# Substitutions in a nanobody against a DUF551 protein

The target was a DUF551 domain-containing protein from Hallerella succinigenes.

Target sequence: MKHETRNIADLSRIPTCSEFARLKQELESLRAKLPKWHRCDEPDDDGFVDLPPESGCYFAQYETTWADGVTKSYCDSLEFDEDACDWPQLTNHCRVIQWCENPTPPEE

Starting nanobody, numbered sequentially rather than by an antibody scheme: QVQLQESGGGLVQAGGSLRLSCAASGSIGGIVYRTWYRQAPGKQREWVATMVGGRLLFYASSVEGRFTLSRDNAKNTVYLQMNSLKPEDTAVYYCNLRRGDVDYWGQGTQVTVSS

The two are predicted to dock like this:
Amino acid sequence: MKHETRNIADLSRIPTCSEFARLKQELESLRAKLPKWHRCDEPDDDGFVDLPPESGCYFAQYETTWADGVTKSYCDSLEFDEDACDWPQLTNHCRVIQWCENPTPPEE
Amino acid sequence: QVQLQESGGGLVQAGGSLRLSCAASGSIGGIVYRTWYRQAPGKQREWVATMVGGRLLFYASSVEGRFTLSRDNAKNTVYLQMNSLKPEDTAVYYCNLRRGDVDYWGQGTQVTVSS
Repeated sequence: MKHETRNIADLSRIPTCSEFARLKQELESLRAKLPKWHRCDEPDDDGFVDLPPESGCYFAQYETTWADGVTKSYCDSLEFDEDACDWPQLTNHCRVIQWCENPTPPEE
Repeated sequence: QVQLQESGGGLVQAGGSLRLSCAASGSIGGIVYRTWYRQAPGKQREWVATMVGGRLLFYASSVEGRFTLSRDNAKNTVYLQMNSLKPEDTAVYYCNLRRGDVDYWGQGTQVTVSS
């Protein structure tokens, strides 16, 4: 049994304006639900560290190395200061591994 | 425009120490990234250490615990203190300063670690 399934030849069919708008909205809605984690524990291939672009509060995974030499990982909401390029709540014994933006509450 | 002058390289025995300097002059405001790279003969350039802003320090795993970044704002100079040097640290070390998307590079300084 086959229902009409899309194949490679159907790629020439132009969606209606309504179909395209609905699919775009669904995609944007699904993307808004996924956490967008940004690793910031070393520079990328272009030499940038992926830090938050502006001051604010972010979910972050960070590590703390304790006096006994044991390193533990934590997740918390941390403040980032874009002017200092720093996480002012953390000490020098901590390092941030990755962060993500807080989800924005849905409007209406 | 930014000009960089690296210094402090040389020949040292394994287990020894060197301090590399990268002196910057010219229009240096707005530099946020201060990075050392190294390139051994026949190999690709390798990231060593980066300072972002004034306090965020990042090190490659191969050098962590042995190398220390610092800077002297009054002299506009970035330092790389290299302790417990190994023959595999032998390379030309390059200083890079970045403002926005613009990179400024020094000429490189040779570090040779003999066994």

Every complex described here was modeled, and every binding outcome is a prediction drawn from those models rather than a measurement.

## G54->R and F58->I

The starting nanobody served as the first working design. It had no reliable placement on the target, so its CDR2 residues G54 and F58 had no known partners. For binding to the target, G54->R with F58->I was predicted to be harmful. The mutant, which gained a positive charge and lost an aromatic ring, also lacked a reliable placement, so contacts could not explain the result.

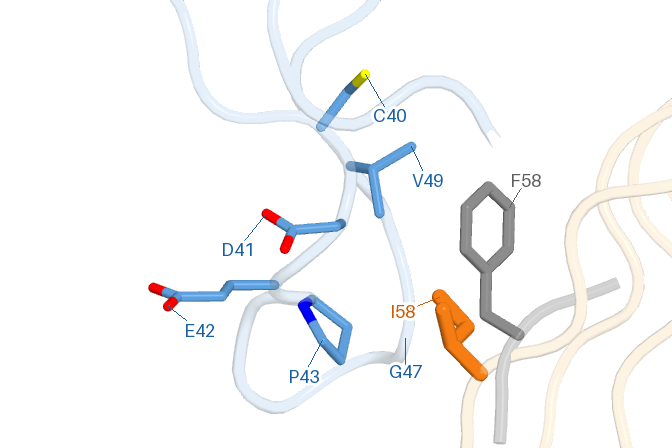
F58->I is shown with target C40, D41, E42, P43, G47 and V49, with the old side chain gray, the new one orange and target residues blue. These views use one predicted model apiece and draw its polar contacts as dashes; the description keeps to bonds found in a majority of the models.

## Y33->T and F58->Y

This mutant shrank the nanobody's Y33, in CDR1, and added a hydroxyl to F58. Neither original residue had established contacts. Predicted binding deteriorated versus the working design. The complex remained uncertain, and the loss could not be assigned to either substitution.

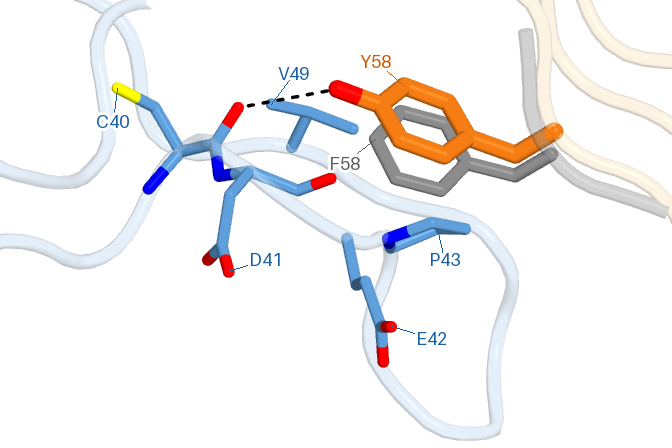
F58->Y is shown with target C40 to P43 and V49, with the old binder overlaid on the new pose.

## Y33->L, T50->F and V52->M

Hydrophobic side chains replaced Y33 in CDR1 and T50 and V52 in CDR2, all without known partners. What the trio did to predicted binding was weaken it. No trustworthy pose emerged. Nonpolar groups generally help only when they fit a matching surface, and nothing showed that these did.

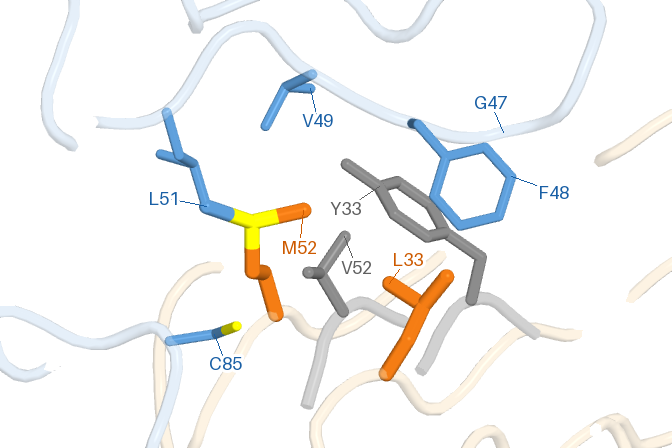
V52->M and Y33->L are shown with target G47, F48, V49, L51 and C85.

## V32->L, F58->R and R98->A

These substitutions enlarged V32 in CDR1, put a charge at position 58 in CDR2 and removed one from R98 in CDR3. The old residues' contacts were unknown. The computed effect on binding was unfavorable. With the mutant's position also unresolved, the cause stayed open.

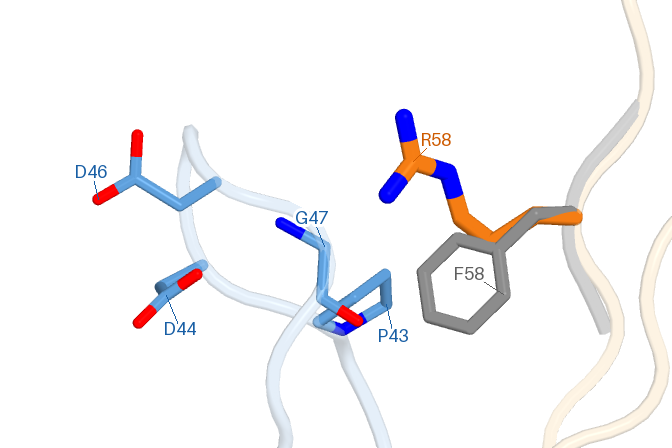
F58->R is shown with target P43, D44, D46 and G47, with the old binder overlaid on the new pose.

## F58->V and R98->K

The nanobody's F58 became a small branched residue, while R98 kept its charge as lysine. Neither had a defined partner beforehand. For binding, the pair was predicted to be detrimental. No dependable interface appeared to show whether the missing ring or the missing guanidinium group mattered.

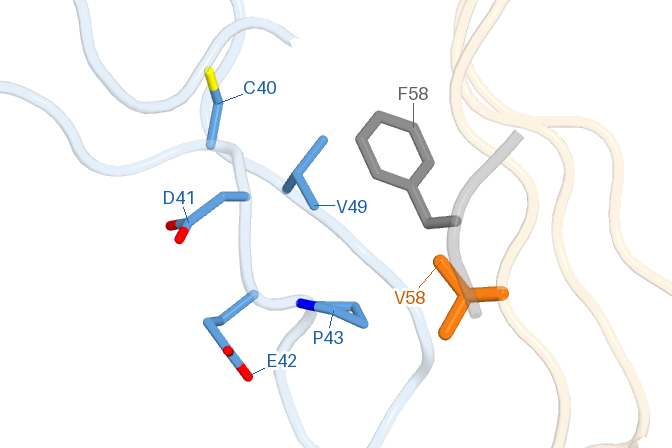
F58->V is shown with target C40, D41, E42, P43 and V49.

## Y33->R, T50->S and G54->L

This mutant made position 33 in CDR1 basic, and in CDR2 it trimmed a methyl from T50 and gave G54 a bulky side chain. None had assigned contacts. Modeled binding fell below that of the working design. The pose was still too uncertain to suggest why.

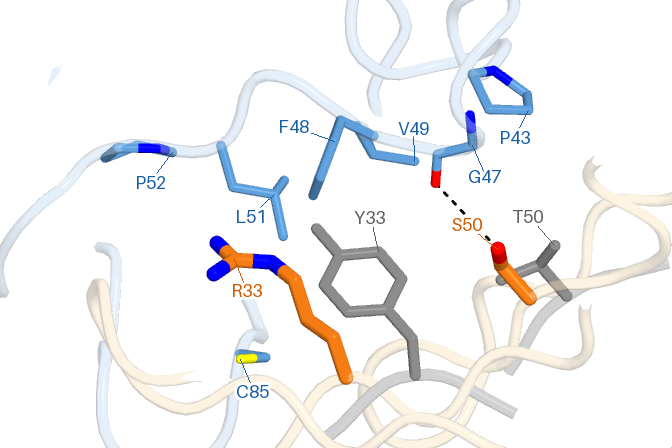
Y33->R and T50->S are shown with target P43, G47, F48, V49, L51, P52 and C85.

## R55->S and F58->L

Two large CDR2 side chains, both without known partners, were made smaller. What this did to predicted binding was reduce it. Serine lacks arginine's charge and reach, and leucine lacks a flat ring, but the mutant gave no credible complex in which to judge either change.

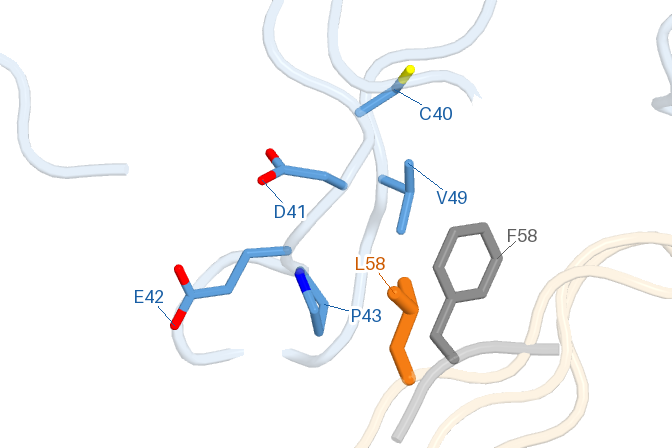
F58->L is shown with target C40, D41, E42, P43 and V49.

## Y33->P and G100->I

Proline replaced Y33 in CDR1 and isoleucine replaced G100 in CDR3, where no contacts had been established. The expected effect on binding was negative. Both substitutions restrict the backbone and might have strained the loops, though no reliable pose supported that inference.

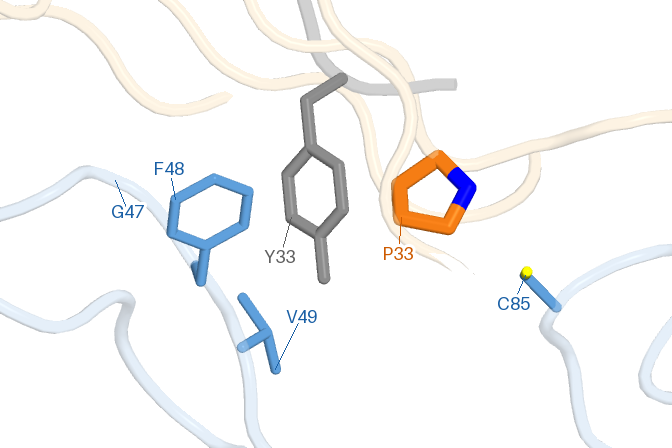
Y33->P is shown with target G47, F48, V49 and C85.

## Y33->I, T50->W and L56->M

This mutant removed the ring at position 33 in CDR1 and, in CDR2, introduced a large one at 50 and a more flexible chain at 56. The original partners were unknown. For binding to the target, the combination was predicted to be harmful. Its placement stayed ambiguous, leaving no structural explanation.

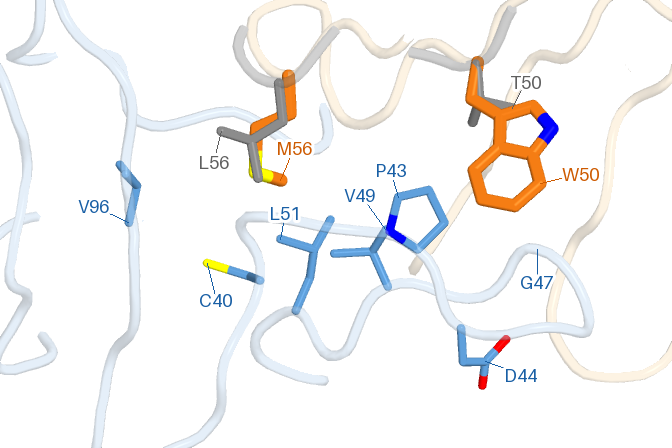
L56->M and T50->W are shown with target C40, P43, D44, G47, V49, L51 and V96, with the old binder overlaid on the new pose.

## R55->V

Here the only change was to R55 in CDR2, whose contacts were undefined. Predicted binding declined relative to the working design. The mutant had no dependable pose either, but this loss belonged to one position. Together with the earlier serine mutant, it suggested that arginine's length or charge was useful against this acid-rich target.

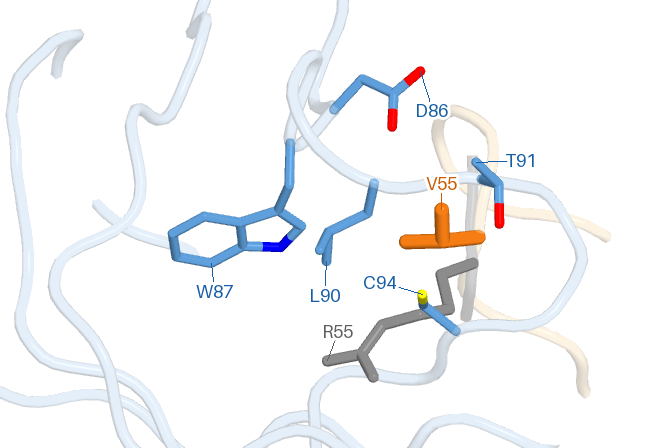
R55->V is shown with target D86, W87, L90, T91 and C94, with the old binder overlaid on the new pose.

## L56->R and F58->M

In CDR2, L56 became charged and F58 became a flexible, nonaromatic residue. Neither had identifiable contacts. What the pair did to modeled binding was weaken it, so the starting nanobody remained the working design. The unresolved complex offered no reason, though the result showed that added positive charge did not guarantee a predicted gain.

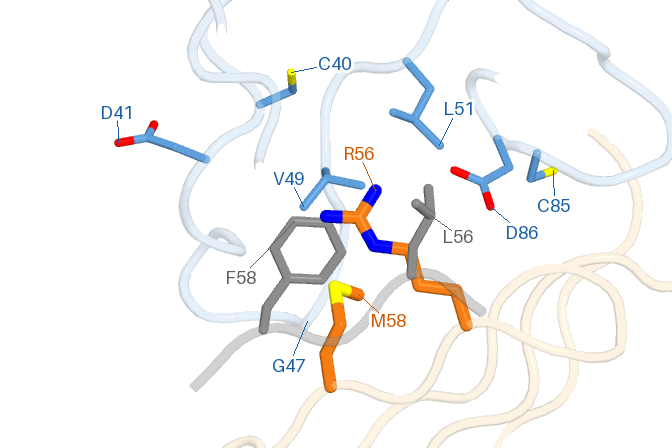
L56->R and F58->M are shown with target C40, D41, G47, V49, L51, C85 and D86.

## Y33->W and G100->R

This mutant enlarged the ring at position 33 in CDR1 and added a basic side chain at 100 in CDR3. Neither old residue had known partners. The predicted effect on binding was favorable, and the mutant became the working design.

The nanobody now had a credible pose. Its W33 rested against target F48, V49 and L51, while R100 made no consistent contact. The broad indole plausibly suited this hydrophobic patch, but the two substitutions came together and shared the credit.

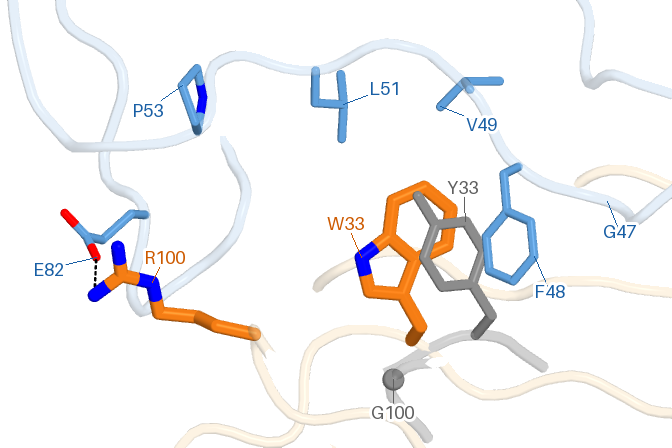
Y33->W and G100->R are shown with target G47, F48, V49, L51, P53 and E82.

## L56->Y

In the working design, L56 of CDR2 had no lasting contact with the target. For binding, L56->Y was predicted to be beneficial, and it was carried forward.

Y56 lay against target L51 and hydrogen-bonded to target W87. Next door, the nanobody's R55 gained a hydrogen bond to the backbone of target C94. Tyrosine probably helped by reaching farther than leucine and pairing a nonpolar ring with a polar tip, which may also have steadied the loop.

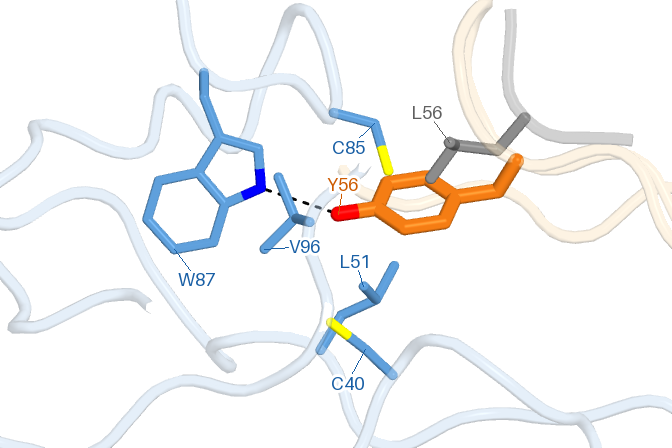
L56->Y is shown with target C40, L51, C85, W87 and V96.

## W33->Y

This substitution restored the original tyrosine in CDR1, where W33 had been covering target F48, V49 and L51. Predicted binding deteriorated versus the working design, and W33 was kept.

Y33 still touched F48 and V49 and added a hydrogen bond to the V49 backbone, but it no longer reached L51. Because this was a single substitution, it isolated tryptophan's advantage. Wider hydrophobic coverage appeared to be worth more here than the new hydrogen bond.

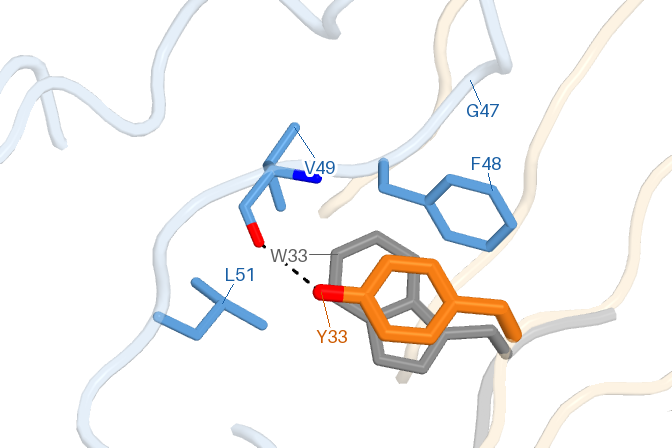
W33->Y is shown with target G47, F48, V49 and L51.

## V32->Q and G53->A

V32 in CDR1 had no persistent partner, and G53 in CDR2 only grazed target A84 and C85. What these substitutions did to predicted binding was strengthen it, and both entered the working design.

Q32 hydrogen-bonded to the backbone of target E82 and D83 and leaned on C85, while A53 met target D86. Elsewhere, the nanobody's R55 gained a hydrogen bond to target N92, and its Y56 both contacted and hydrogen-bonded to D86. Its I31, however, lost touch with target P53, E82 and C85. Better engagement of this acidic loop probably outweighed that loss, although neither substitution was tested alone.

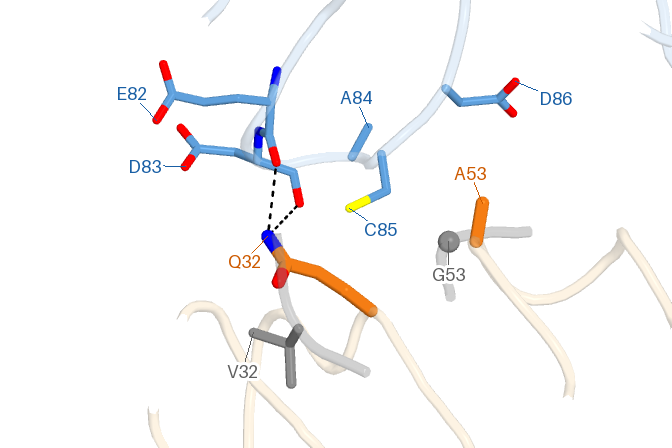
V32->Q and G53->A are shown with target E82, D83, A84, C85 and D86.

## I28->D, R34->I and G54->K

I28 and R34 in CDR1 and G54 in CDR2 all lacked regular contact with the target. The computed effect of replacing them was favorable, and this mutant became the working design.

K54 settled against target N92, whereas D28 and I34 made no lasting contact. The nanobody's R55 gained contact with target D86 and a hydrogen bond to the W87 backbone. Its Q32 now touched target A84 but lost the backbone bonds to E82 and D83, and framework Y37 stopped packing against target D46. A better-seated CDR2 may have explained the gain, but indirect effects of D28 or I34 could not be excluded.

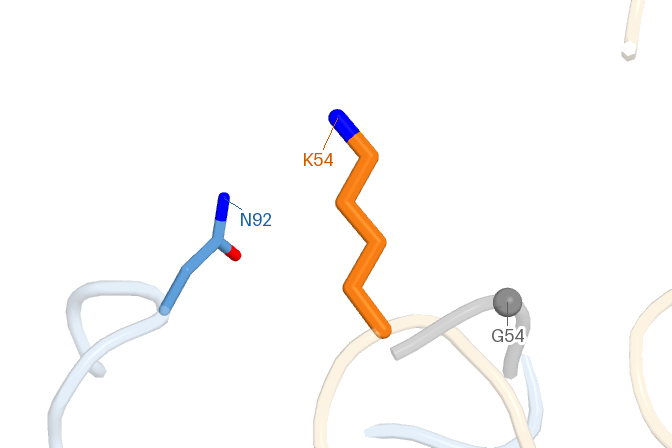
G54->K is shown with target N92.

## A53->V and K54->Q

In CDR2, A53 sat against target D86 and K54 against target N92. For binding to the target, changing them to valine and glutamine was predicted to be harmful, and the working design stood.

V53 still touched D86, but Q54 only brushed N92. The nanobody's Y56 picked up target V49, while its R55 lost packing against target D86 and V96 and the hydrogen bond to the W87 backbone. Valine's extra bulk or the loss of lysine's reach and charge may have unsettled the neighboring arginine.

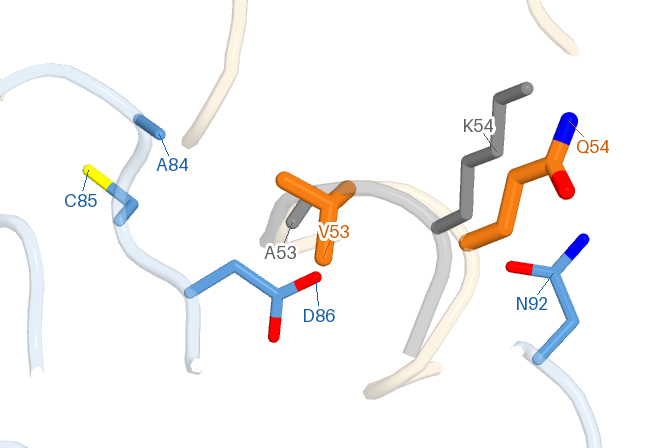
A53->V and K54->Q are shown with target A84, C85, D86 and N92.

## R55->F and R99->H

R55 in CDR2 formed a salt bridge with target D86, lay against D86, L90 and V96, and hydrogen-bonded to the backbone of W87, T91 and C94. R99 in CDR3 formed a salt bridge with target D83. Predicted binding fell far below that of the working design, and both arginines were retained.

F55 touched target D86, W87, L90, T91 and C94 but made none of the polar bonds, and H99 scarcely reached D83. The nanobody's K54 took up a salt bridge with D86 and a hydrogen bond to the L90 backbone, without rescuing the mutant. Filling the site evidently could not replace arginine's charge and hydrogen-bond donors, though each position's share of the loss was unknown.

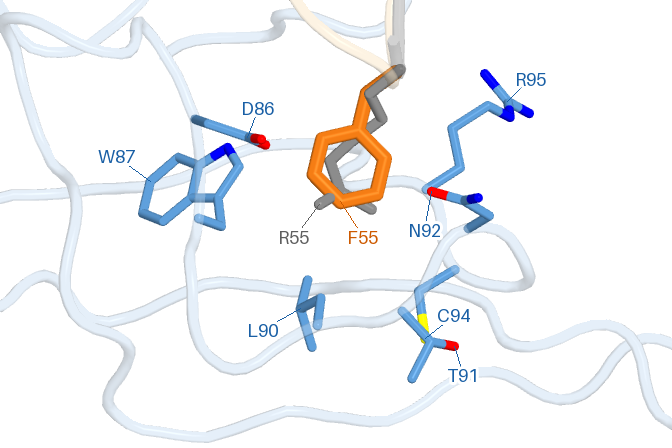
R55->F is shown with target D86, W87, L90, T91, N92, C94 and R95.

## V52->Q, R98->V and R99->A

V52 in CDR2 nestled against target L51 and C85. In CDR3, R98 lay on target F48 and R99 paired with target D83. What the three substitutions did to predicted binding was weaken it greatly, and none was kept.

The mutant no longer had a reliable pose. A polar amide at a hydrophobic contact, a shorter side chain beside F48 and the removal of a salt bridge could each have contributed.

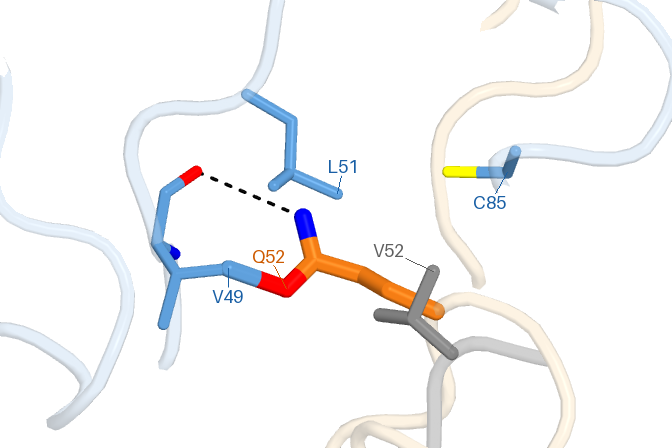
V52->Q is shown with target V49, L51 and C85.

## What the target favors in a binder

The best design overall carried I28->D, V32->Q, Y33->W, R34->I, G53->A, G54->K, L56->Y and G100->R. It had a confidently modeled interface and was predicted to bind far better than the starting nanobody.

Final sequence: QVQLQESGGGLVQAGGSLRLSCAASGSDGGIQWITWYRQAPGKQREWVATMVAKRYLFYASSVEGRFTLSRDNAKNTVYLQMNSLKPEDTAVYYCNLRRRDVDYWGQGTQVTVSS

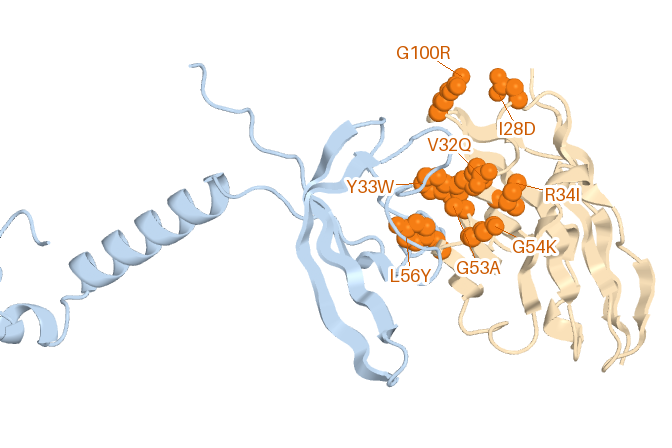
The whole final complex is shown with the target pale blue, the binder pale orange and the side chains that differ from the start as orange spheres.

The predictions favored broad nonpolar coverage of target F48, V49, L51 and C85, supplied by the nanobody's W33, V52 and R98. At position 56 they favored tyrosine, which touched target C40 and L51 and hydrogen-bonded to W87. Single substitutions supported both W33 and Y56.

They also favored well-placed arginines facing the target's acidic loop. The nanobody's R55 paired with D86 and bonded to the surrounding backbone, while its R99 and, in the final model, R100 paired with D83. A small A53, a long K54 and Q32 added contacts with target D86, N92 and A84/C85 respectively, though they were only tested in combinations.

Unchanged residues completed the interface. The nanobody's F58 covered target D41 to P43 and V49, and its framework W47 lay against P43, D46 and G47. Its Y37 and T50 hydrogen-bonded to the backbone of target D46 and G47, respectively.

The predictions argued most clearly against a smaller side chain at nanobody position 33 and against giving up R55. Mutants that replaced F58, T50, V52, R98 or R99 also fared worse, but always alongside other substitutions, so keeping those residues was a more tentative lesson.